The binder covers a mostly helical surface of flagellar assembly protein H from Mordavella massiliensis, running from a glycine-rich stretch to a hydrophobic patch.

Target: MSIYEYDQERHMRQEREQSYEKGLADGHAQGFTEGHARGFTDGQAKGLAEGHAQGFTDGQVQGVAEGKRSIVVNLARSGMAAEEIARIAETDVELIREWIREQI

Starting 80-residue minibinder: SPFTEDDLERLKRLFDLAYAAQQAYVSGRPTGSPREARKVIKEIKRELEEMLSGEGLNPVIREILEQVIERAERLIEELQ

Predicted starting complex, target first:
């Protein structure tokens, strides 16, 4: 795979995964006060139920969350406000606050 | 804010690259190609390492970069 193919595949993969995370964030935006934490929690619950047969979807959602959480915690420890972190990470601020509360 | 505009752009890129590494990891399992997934993650790791070698890097960003690189290494190792 060339660098150019990698960049294009990476961009398209990121768009699909950002659309998936955007769907979680848009569930967050569509029912903003109700939906984003539920979307992640529902994804985990569905993944656990379906994960008796397929752990793939649950592992994908959890892995993305773990990667984001690590960055979020470092930014919070540096003093960045949760609202700014949420904008940069394109992630629901209530989830950001939850991660910060758990680790700091 | 102690973060410059360049720092904020680096942070956005860091989130993007961490996401891409996880995506490549998942795409290589269980039905995908672990070899292709490892290749993609190694390219991502190289970009992270280039960011780490930049002059005047904010210490907070340096620590984040090191952690994201370490996670990328673990994902490569798990792809076996």
């Amino acid at each position: 795979m060339s660098i150019y193919e990698y960049d294009q595949e990476r961009h398209m993969r990121q768009e699909r995964e950002q659309s998936y995370e955007k769907g979680l964030a848009d569930g967050h935006a569509q029912g903003f006060t109700e939906g984003h934490a539920r979307g992640f929690t529902d994804g985990q619950a569905k993944g656990l139920a379906e994960g008796h047969a397929q752990g793939f979807t649950d592992g994908q959602v959890q892995g993305v969350a773990e990667g984001k959480r690590s960055i979020v915690v470092n930014l919070a420890r540096s003093g960045m406000a949760a609202e700014e972190i949420a904008r940069i990470a394109e992630t629901d601020v209530e989830l950001i606050r939850e991660w910060i509360r758990e680790q700091i | 804010s102690p973060f410059t505009e360049d720092d904020l752009e680096r942070l956005k890129r860091l989130f993007d690259l961490a996401y891409a590494a996880q995506q490549a990891y998942v795409s290589g399992r269980p039905t995908g190609s672990p070899r292709e997934a490892r290749k993609v993650i190694k390219e991502i790791k190289r970009e992270l390492e280039e960011m780490l070698s930049g002059e005047g890097l904010n210490p907070v960003i340096r620590e984040i970069l090191e952690q994201v690189i370490e996670r990328a290494e673990r994902l490569i190792e798990e792809l076996q």

All structures here are computer models, and all effects on binding are predicted from them rather than measured. Substitutions are always in the binder.

Problem. Leucine 11 rests against target Leu75 and Ile88, and valine 26 against target Gln60. What follows from leucine 11 to phenylalanine and valine 26 to asparagine?

Solution. Predicted affinity decreases sharply. Phe11 adds target Met80, and Asn26 adds a backbone hydrogen bond to Gln60, but the binder shifts, perhaps to accommodate the ring.

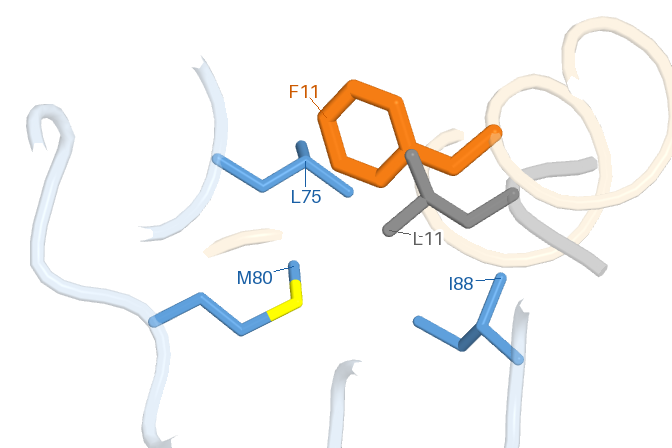
Leucine 11 to phenylalanine, with the old side chain gray, the new orange, and target Leu75, Met80 and Ile88 blue. In every panel, a dashed line is a polar contact in that particular model; the text goes by what most predictions agree on, which may be fewer bonds.

Problem. Glutamine 23 grazes target Gln60, and valine 60 meets target Ser78. What about glutamine 23 to serine and valine 60 to leucine, with proline 30 to lysine and isoleucine 44 to alanine outside the interface?

Solution. Predicted affinity is essentially unchanged, and the parent sequence stays. Ser23, Lys30 and Leu60 only brush the target, which may explain the indifference.

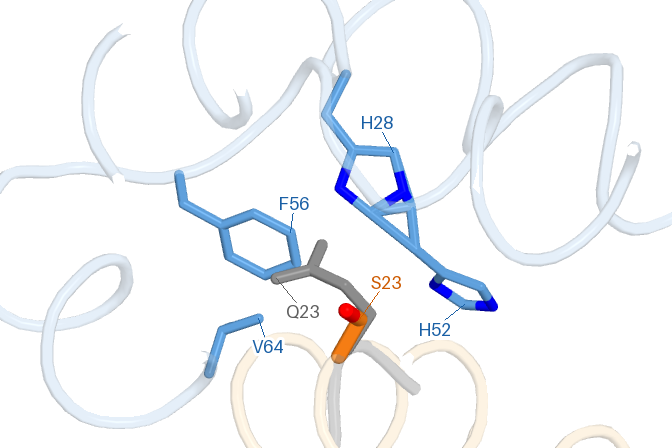
Glutamine 23 to serine, with target His28 and Val64.

Problem. Consider phenylalanine 3 to methionine, leucine 11 to lysine, tyrosine 19 to arginine and isoleucine 64 to tryptophan. The originals together cover target Val64, Ile71, Asn74, Leu75, Met80 and Ile88. What happens?

Solution. The design badly underperforms in silico and cannot be placed reliably. Charge and bulk against hydrophobic surface are plausible causes.

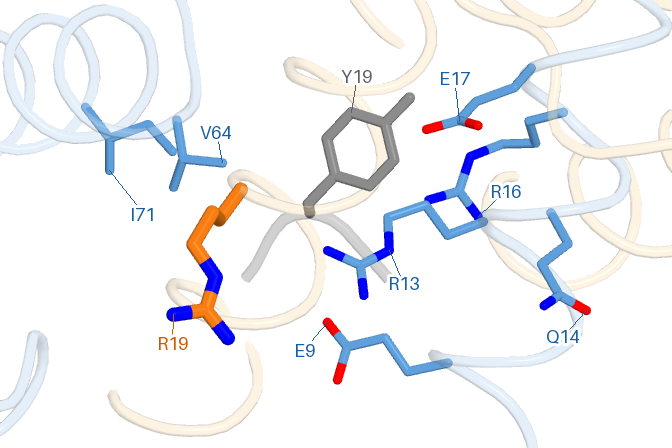
Tyrosine 19 to arginine, with target Val64 and Ile71.

Problem. In the binder's second helix, Glu36 has no lasting contact and Glu43 grazes target Ile3. Do glutamate 36 to aspartate and glutamate 43 to alanine matter?

Solution. Predicted affinity decreases greatly. The binder moves, yet neither new residue engages the target, so the contacts leave this unexplained.

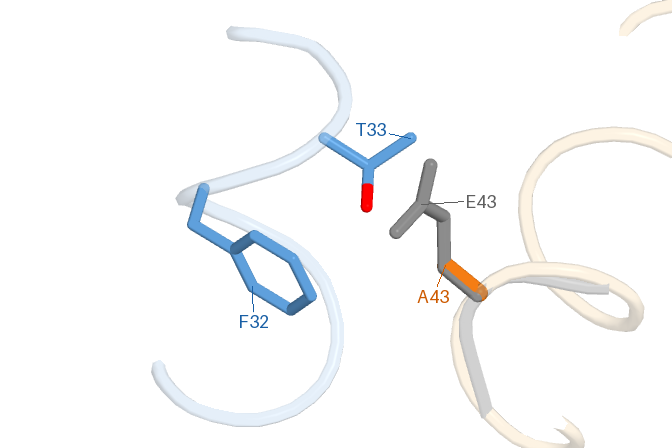
Glutamate 43 to alanine, with target Phe32 and Thr33.

Problem. Binder Phe3 touches target Met80, while Phe15 sits among target Lys68, Ile71, Val72, Leu75, Ile88 and Ala89. How do phenylalanine 3 to tyrosine and phenylalanine 15 to tryptophan fare?

Solution. They underperform severely in silico, giving no dependable binding geometry. Tryptophan may overfill the pocket, though tyrosine could also contribute.

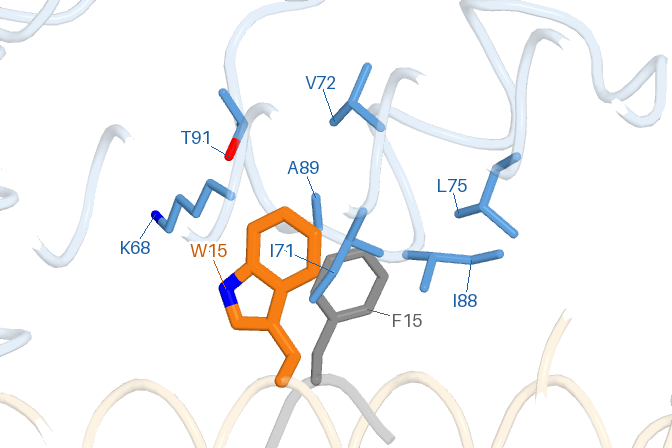
Phenylalanine 15 to tryptophan, with target Ile71, Val72 and Ile88.

Problem. Leucine 14 brushes target Ile71, and serine 27 has no regular partner. What comes of leucine 14 to isoleucine and serine 27 to glutamate?

Solution. This design outperforms the start in silico and becomes the parent sequence. Neither position gains contacts, but binder Phe3 now reaches target Ser78, so the benefit may be indirect.

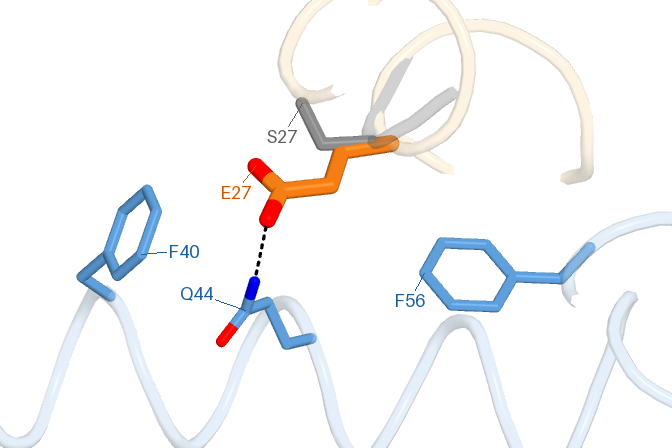
Serine 27 to glutamate, with target Phe40, Gln44 and Phe56.

Problem. Binder Phe3 lies on target Leu75, Ser78 and Met80, and Gln23 skims target Gln60. What do phenylalanine 3 to leucine and glutamine 23 to leucine do?

Solution. Predicted affinity decreases steeply. Leu23 finds target His28, but Leu3 scarcely reaches Met80, suggesting that leucine cannot cover what the ring does.

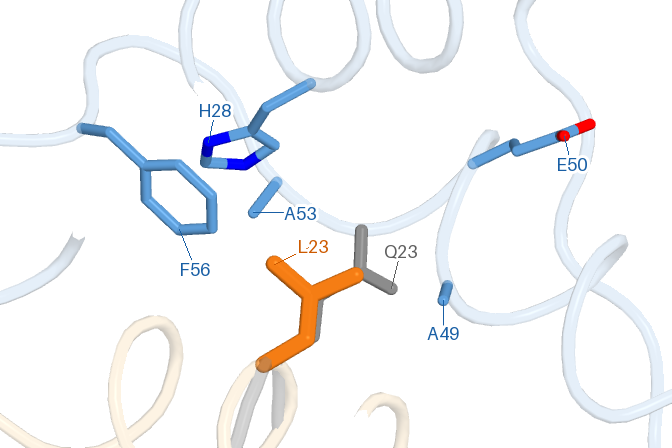
Glutamine 23 to leucine, with target His28 and Phe56.

Problem. Leucine 11 contacts target Leu75 and Ile88, and valine 60 target Ser78. What if leucine 11 to phenylalanine accompanies valine 60 to leucine?

Solution. The pair greatly underperforms in silico, and its placement is uncertain. Since Leu60 appears in an earlier neutral design, Phe11 is the likelier cause.

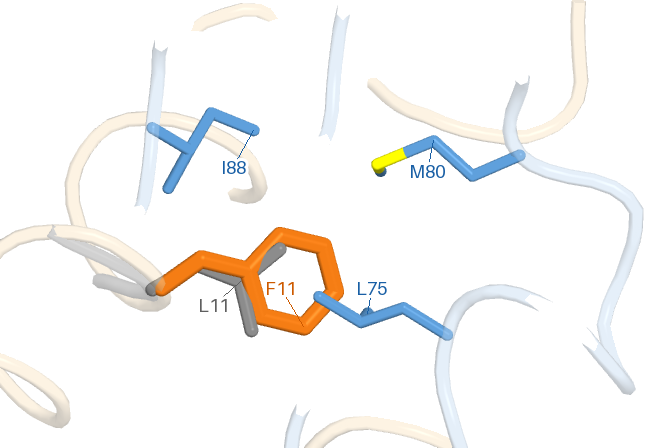
Leucine 11 to phenylalanine, overlaid on the earlier pose, with target Leu75, Met80 and Ile88.

Problem. Binder Tyr19 meets target Val64, Val26 meets target Gln60, and Ile64 spans target Ile71, Asn74 and Leu75. What about tyrosine 19 to leucine, valine 26 to isoleucine, isoleucine 64 to valine and, off the interface, glutamate 27 to aspartate?

Solution. Predicted affinity decreases. Ile26 keeps its partner, but Leu19 hardly reaches its own, and binder Val64 loses target Leu75. The shorter side chains probably loosen the packing.

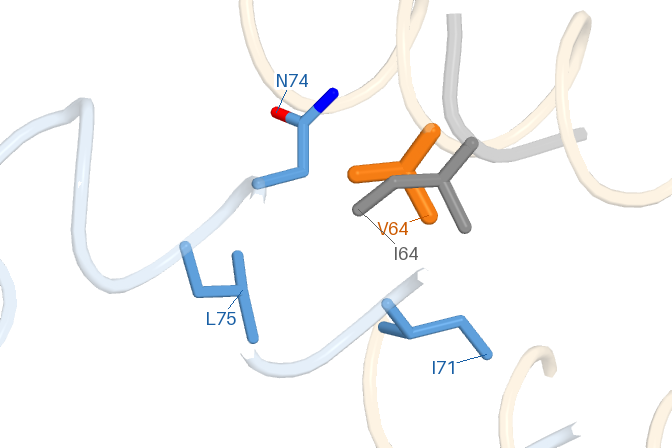
Isoleucine 64 to valine, with target Ile71, Asn74 and Leu75.

Problem. Binder Phe15 fills its pocket, Gln22 and Arg71 hydrogen-bond to the backbone of target Gly59 and Gly63 respectively, and Gln23 grazes target Gln60. Arg71 also pairs with target Glu66. What follows phenylalanine 15 to tryptophan, glutamine 22 to aspartate, glutamine 23 to glutamate and arginine 71 to threonine?

Solution. There is a large decrease in predicted affinity. Trp15 bonds to target Ala89's backbone but leaves Leu75, and Asp22 pairs with target Lys68. These gains apparently cannot replace both glycine bonds and the Glu66 salt bridge.

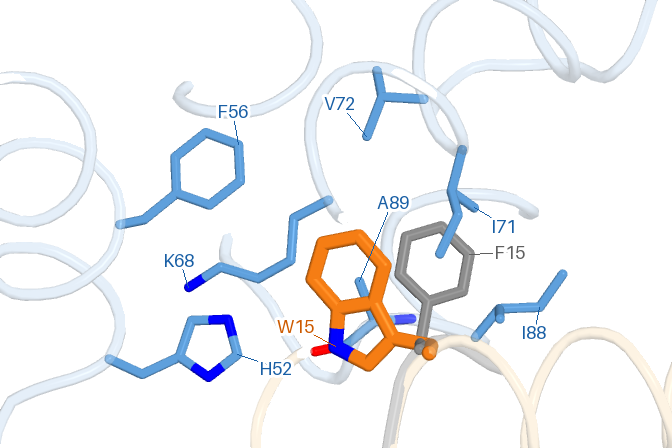
Phenylalanine 15 to tryptophan, with target Lys68, Val72 and Ala89.

Problem. Binder Ala18 and Pro30 lack stable contacts, Tyr19 meets target Val64, and Glu63 grazes target Asn74. How do alanine 18 to valine, tyrosine 19 to glutamate, proline 30 to glutamate and glutamate 63 to leucine fare?

Solution. Predicted affinity increases, and all four enter the parent sequence. Val18, Glu19, Glu30 and Leu63 lie against target Gly67, Val64, Phe56 and Asn74 respectively. Valine may fill the space left by glycine's missing side chain, though no substitution is tested alone.

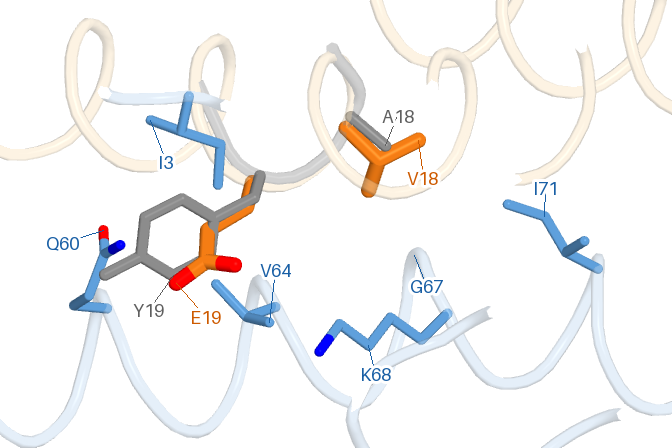
Tyrosine 19 to glutamate and alanine 18 to valine, with target Val64 and Gly67.

Problem. Binder Gln22 bonds to target Gly59, Glu27 brushes target Phe56, and Ile64 covers target Ile71, Asn74 and Leu75. What about glutamine 22 to aspartate, glutamate 27 to lysine, isoleucine 64 to methionine and the noncontacting alanine 20 to histidine?

Solution. The design underperforms in silico. Asp22 bonds to target Gly67 instead, Met64 loses Asn74, and packing on Phe56 disappears. That end of the interface seems to loosen.

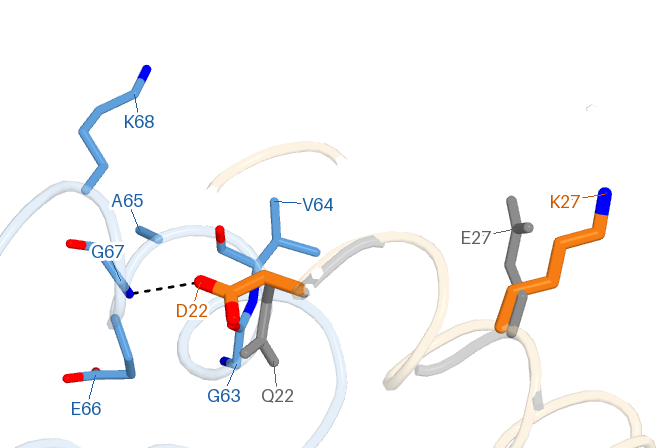
Glutamine 22 to aspartate and glutamate 27 to lysine, with target Gly63, Val64 and Gly67.

Problem. Arginine 71 engages target Gly63, Glu66 and Gly67, while leucine 17 has no consistent partner. What results from leucine 17 to histidine and arginine 71 to methionine?

Solution. Predicted affinity decreases. Met71 merely skims the glycines, and its inability to replace arginine's hydrogen bond and salt bridge is the probable cost.

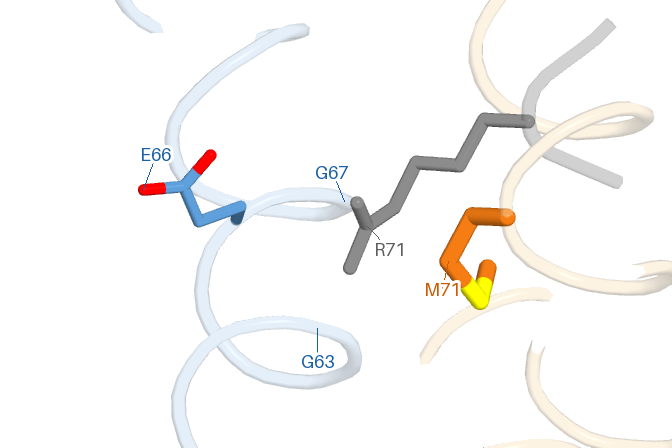
Arginine 71 to methionine, with target Gly63, Glu66 and Gly67.

Problem. Binder Leu8 grazes target Met80, Glu84 and Ile88, Glu30 meets target Phe56, and Leu63 meets target Asn74. What about leucine 8 to aspartate, glutamate 30 to methionine, leucine 63 to phenylalanine and, outside the interface, glutamate 36 to arginine?

Solution. In silico, this underperforms the parent sequence. Met30 and Phe63 keep their partners, but Asp8 sits near Glu84, and binder Arg71 loses its salt bridge. Repulsion between the acids may contribute.

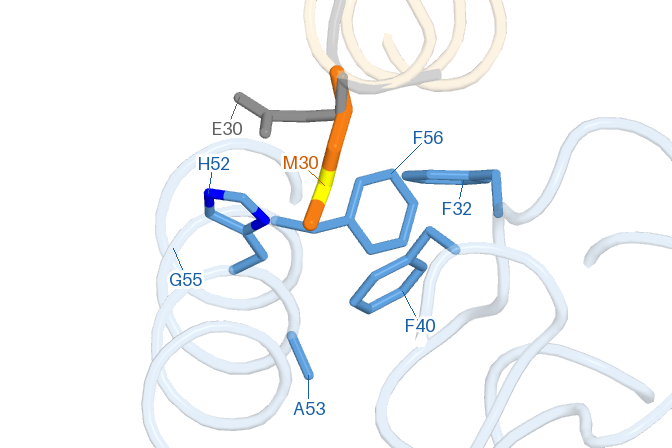
Glutamate 30 to methionine, with target His52 and Phe56.

Problem. Binder Phe15 occupies its pocket, Arg71 holds target Gly63 and Glu66, and Glu36 and Val40 lack steady partners. What follows phenylalanine 15 to isoleucine, glutamate 36 to methionine, valine 40 to asparagine and arginine 71 to aspartate?

Solution. Predicted affinity decreases sharply. Ile15 misses target Val72 and Leu75, and Asp71 disengages. An underfilled pocket and a reversed charge could both hurt.

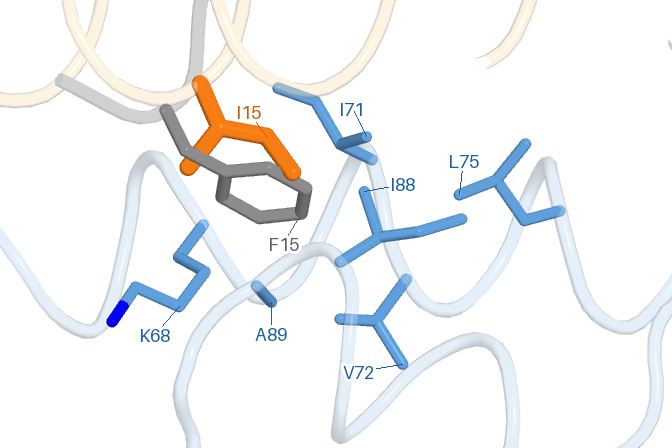
Phenylalanine 15 to isoleucine, with target Ile71, Val72 and Leu75.

Problem. Alongside Phe15 in its pocket, binder Leu11 touches target Leu75, Val60 touches target Ser78, and Gln67 hydrogen-bonds to target Asn74. How do leucine 11 to phenylalanine, phenylalanine 15 to leucine, valine 60 to lysine and glutamine 67 to isoleucine fare?

Solution. They underperform heavily in silico. Phe11 reaches target Ile71, Ile88 and Ala89, and Lys60 bonds to Ser78's backbone, but Leu15 makes only glancing contact and Ile67 loses the hydrogen bond. Relocating the ring apparently fails to compensate.

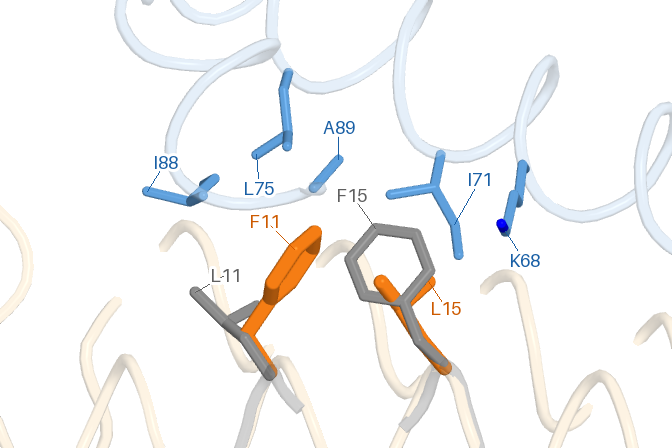
Phenylalanine 15 to leucine and leucine 11 to phenylalanine, with target Ile71, Ile88 and Ala89.

Problem. Binder Arg13 is unengaged, Phe15 fills the pocket, Asp16 lies near target Glu90, and Glu30 meets target Phe56. What about arginine 13 to valine, phenylalanine 15 to tyrosine, aspartate 16 to threonine and glutamate 30 to leucine?

Solution. Predicted affinity decreases greatly, and no trustworthy arrangement emerges. Burying tyrosine's hydroxyl might outweigh any relief of charge repulsion.

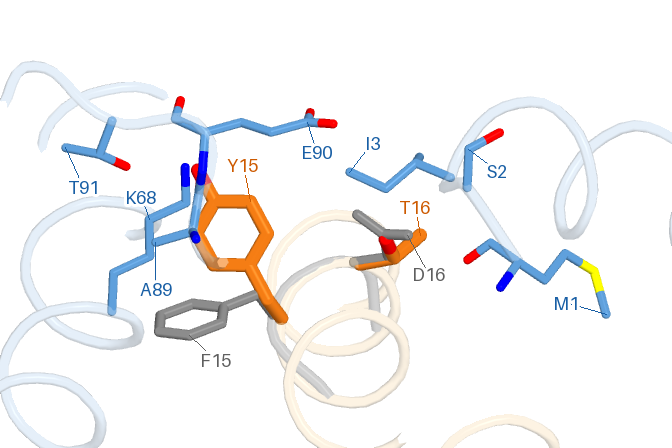
Phenylalanine 15 to tyrosine and aspartate 16 to threonine, overlaid on the earlier pose, with target Lys68, Ala89 and Glu90.

The best design overall carries Ile14, Val18, Glu19, Glu27, Glu30 and Leu63: SPFTEDDLERLKRIFDLVEAAQQAYVEGRETGSPREARKVIKEIKRELEEMLSGEGLNPVIRLILEQVIERAERLIEELQ

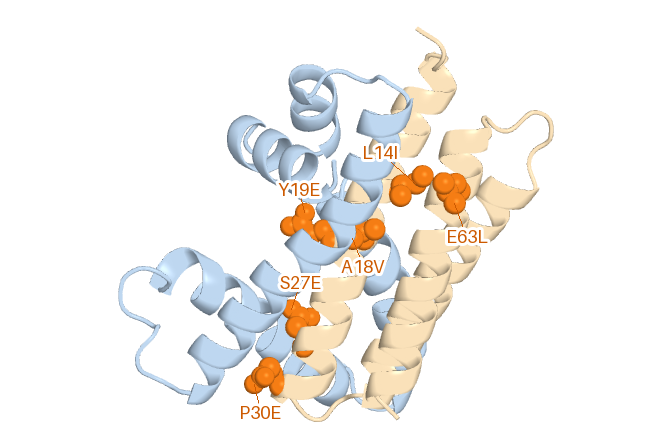
The final complex, with the target pale blue, the binder pale orange and substituted side chains as orange spheres.

The predictions favor a binder with Phe15 in the pocket around target Ile71, Val72, Leu75 and Ile88, supported by aromatic Phe3 and aliphatic Leu11 and Ile64. Along the glycine-rich helix, they favor long polar binder residues: Gln22 and Arg71 reach exposed backbone, and Arg71 pairs with target Glu66. Added packing from binder Val18, Glu30 and Leu63 is favored as a group.

They disfavor replacing Phe15 or Arg71, a ring at binder position 11, shorter side chains at 3, 22 or 64, and an acid beside target Glu84, although each of these lessons comes from combined substitutions.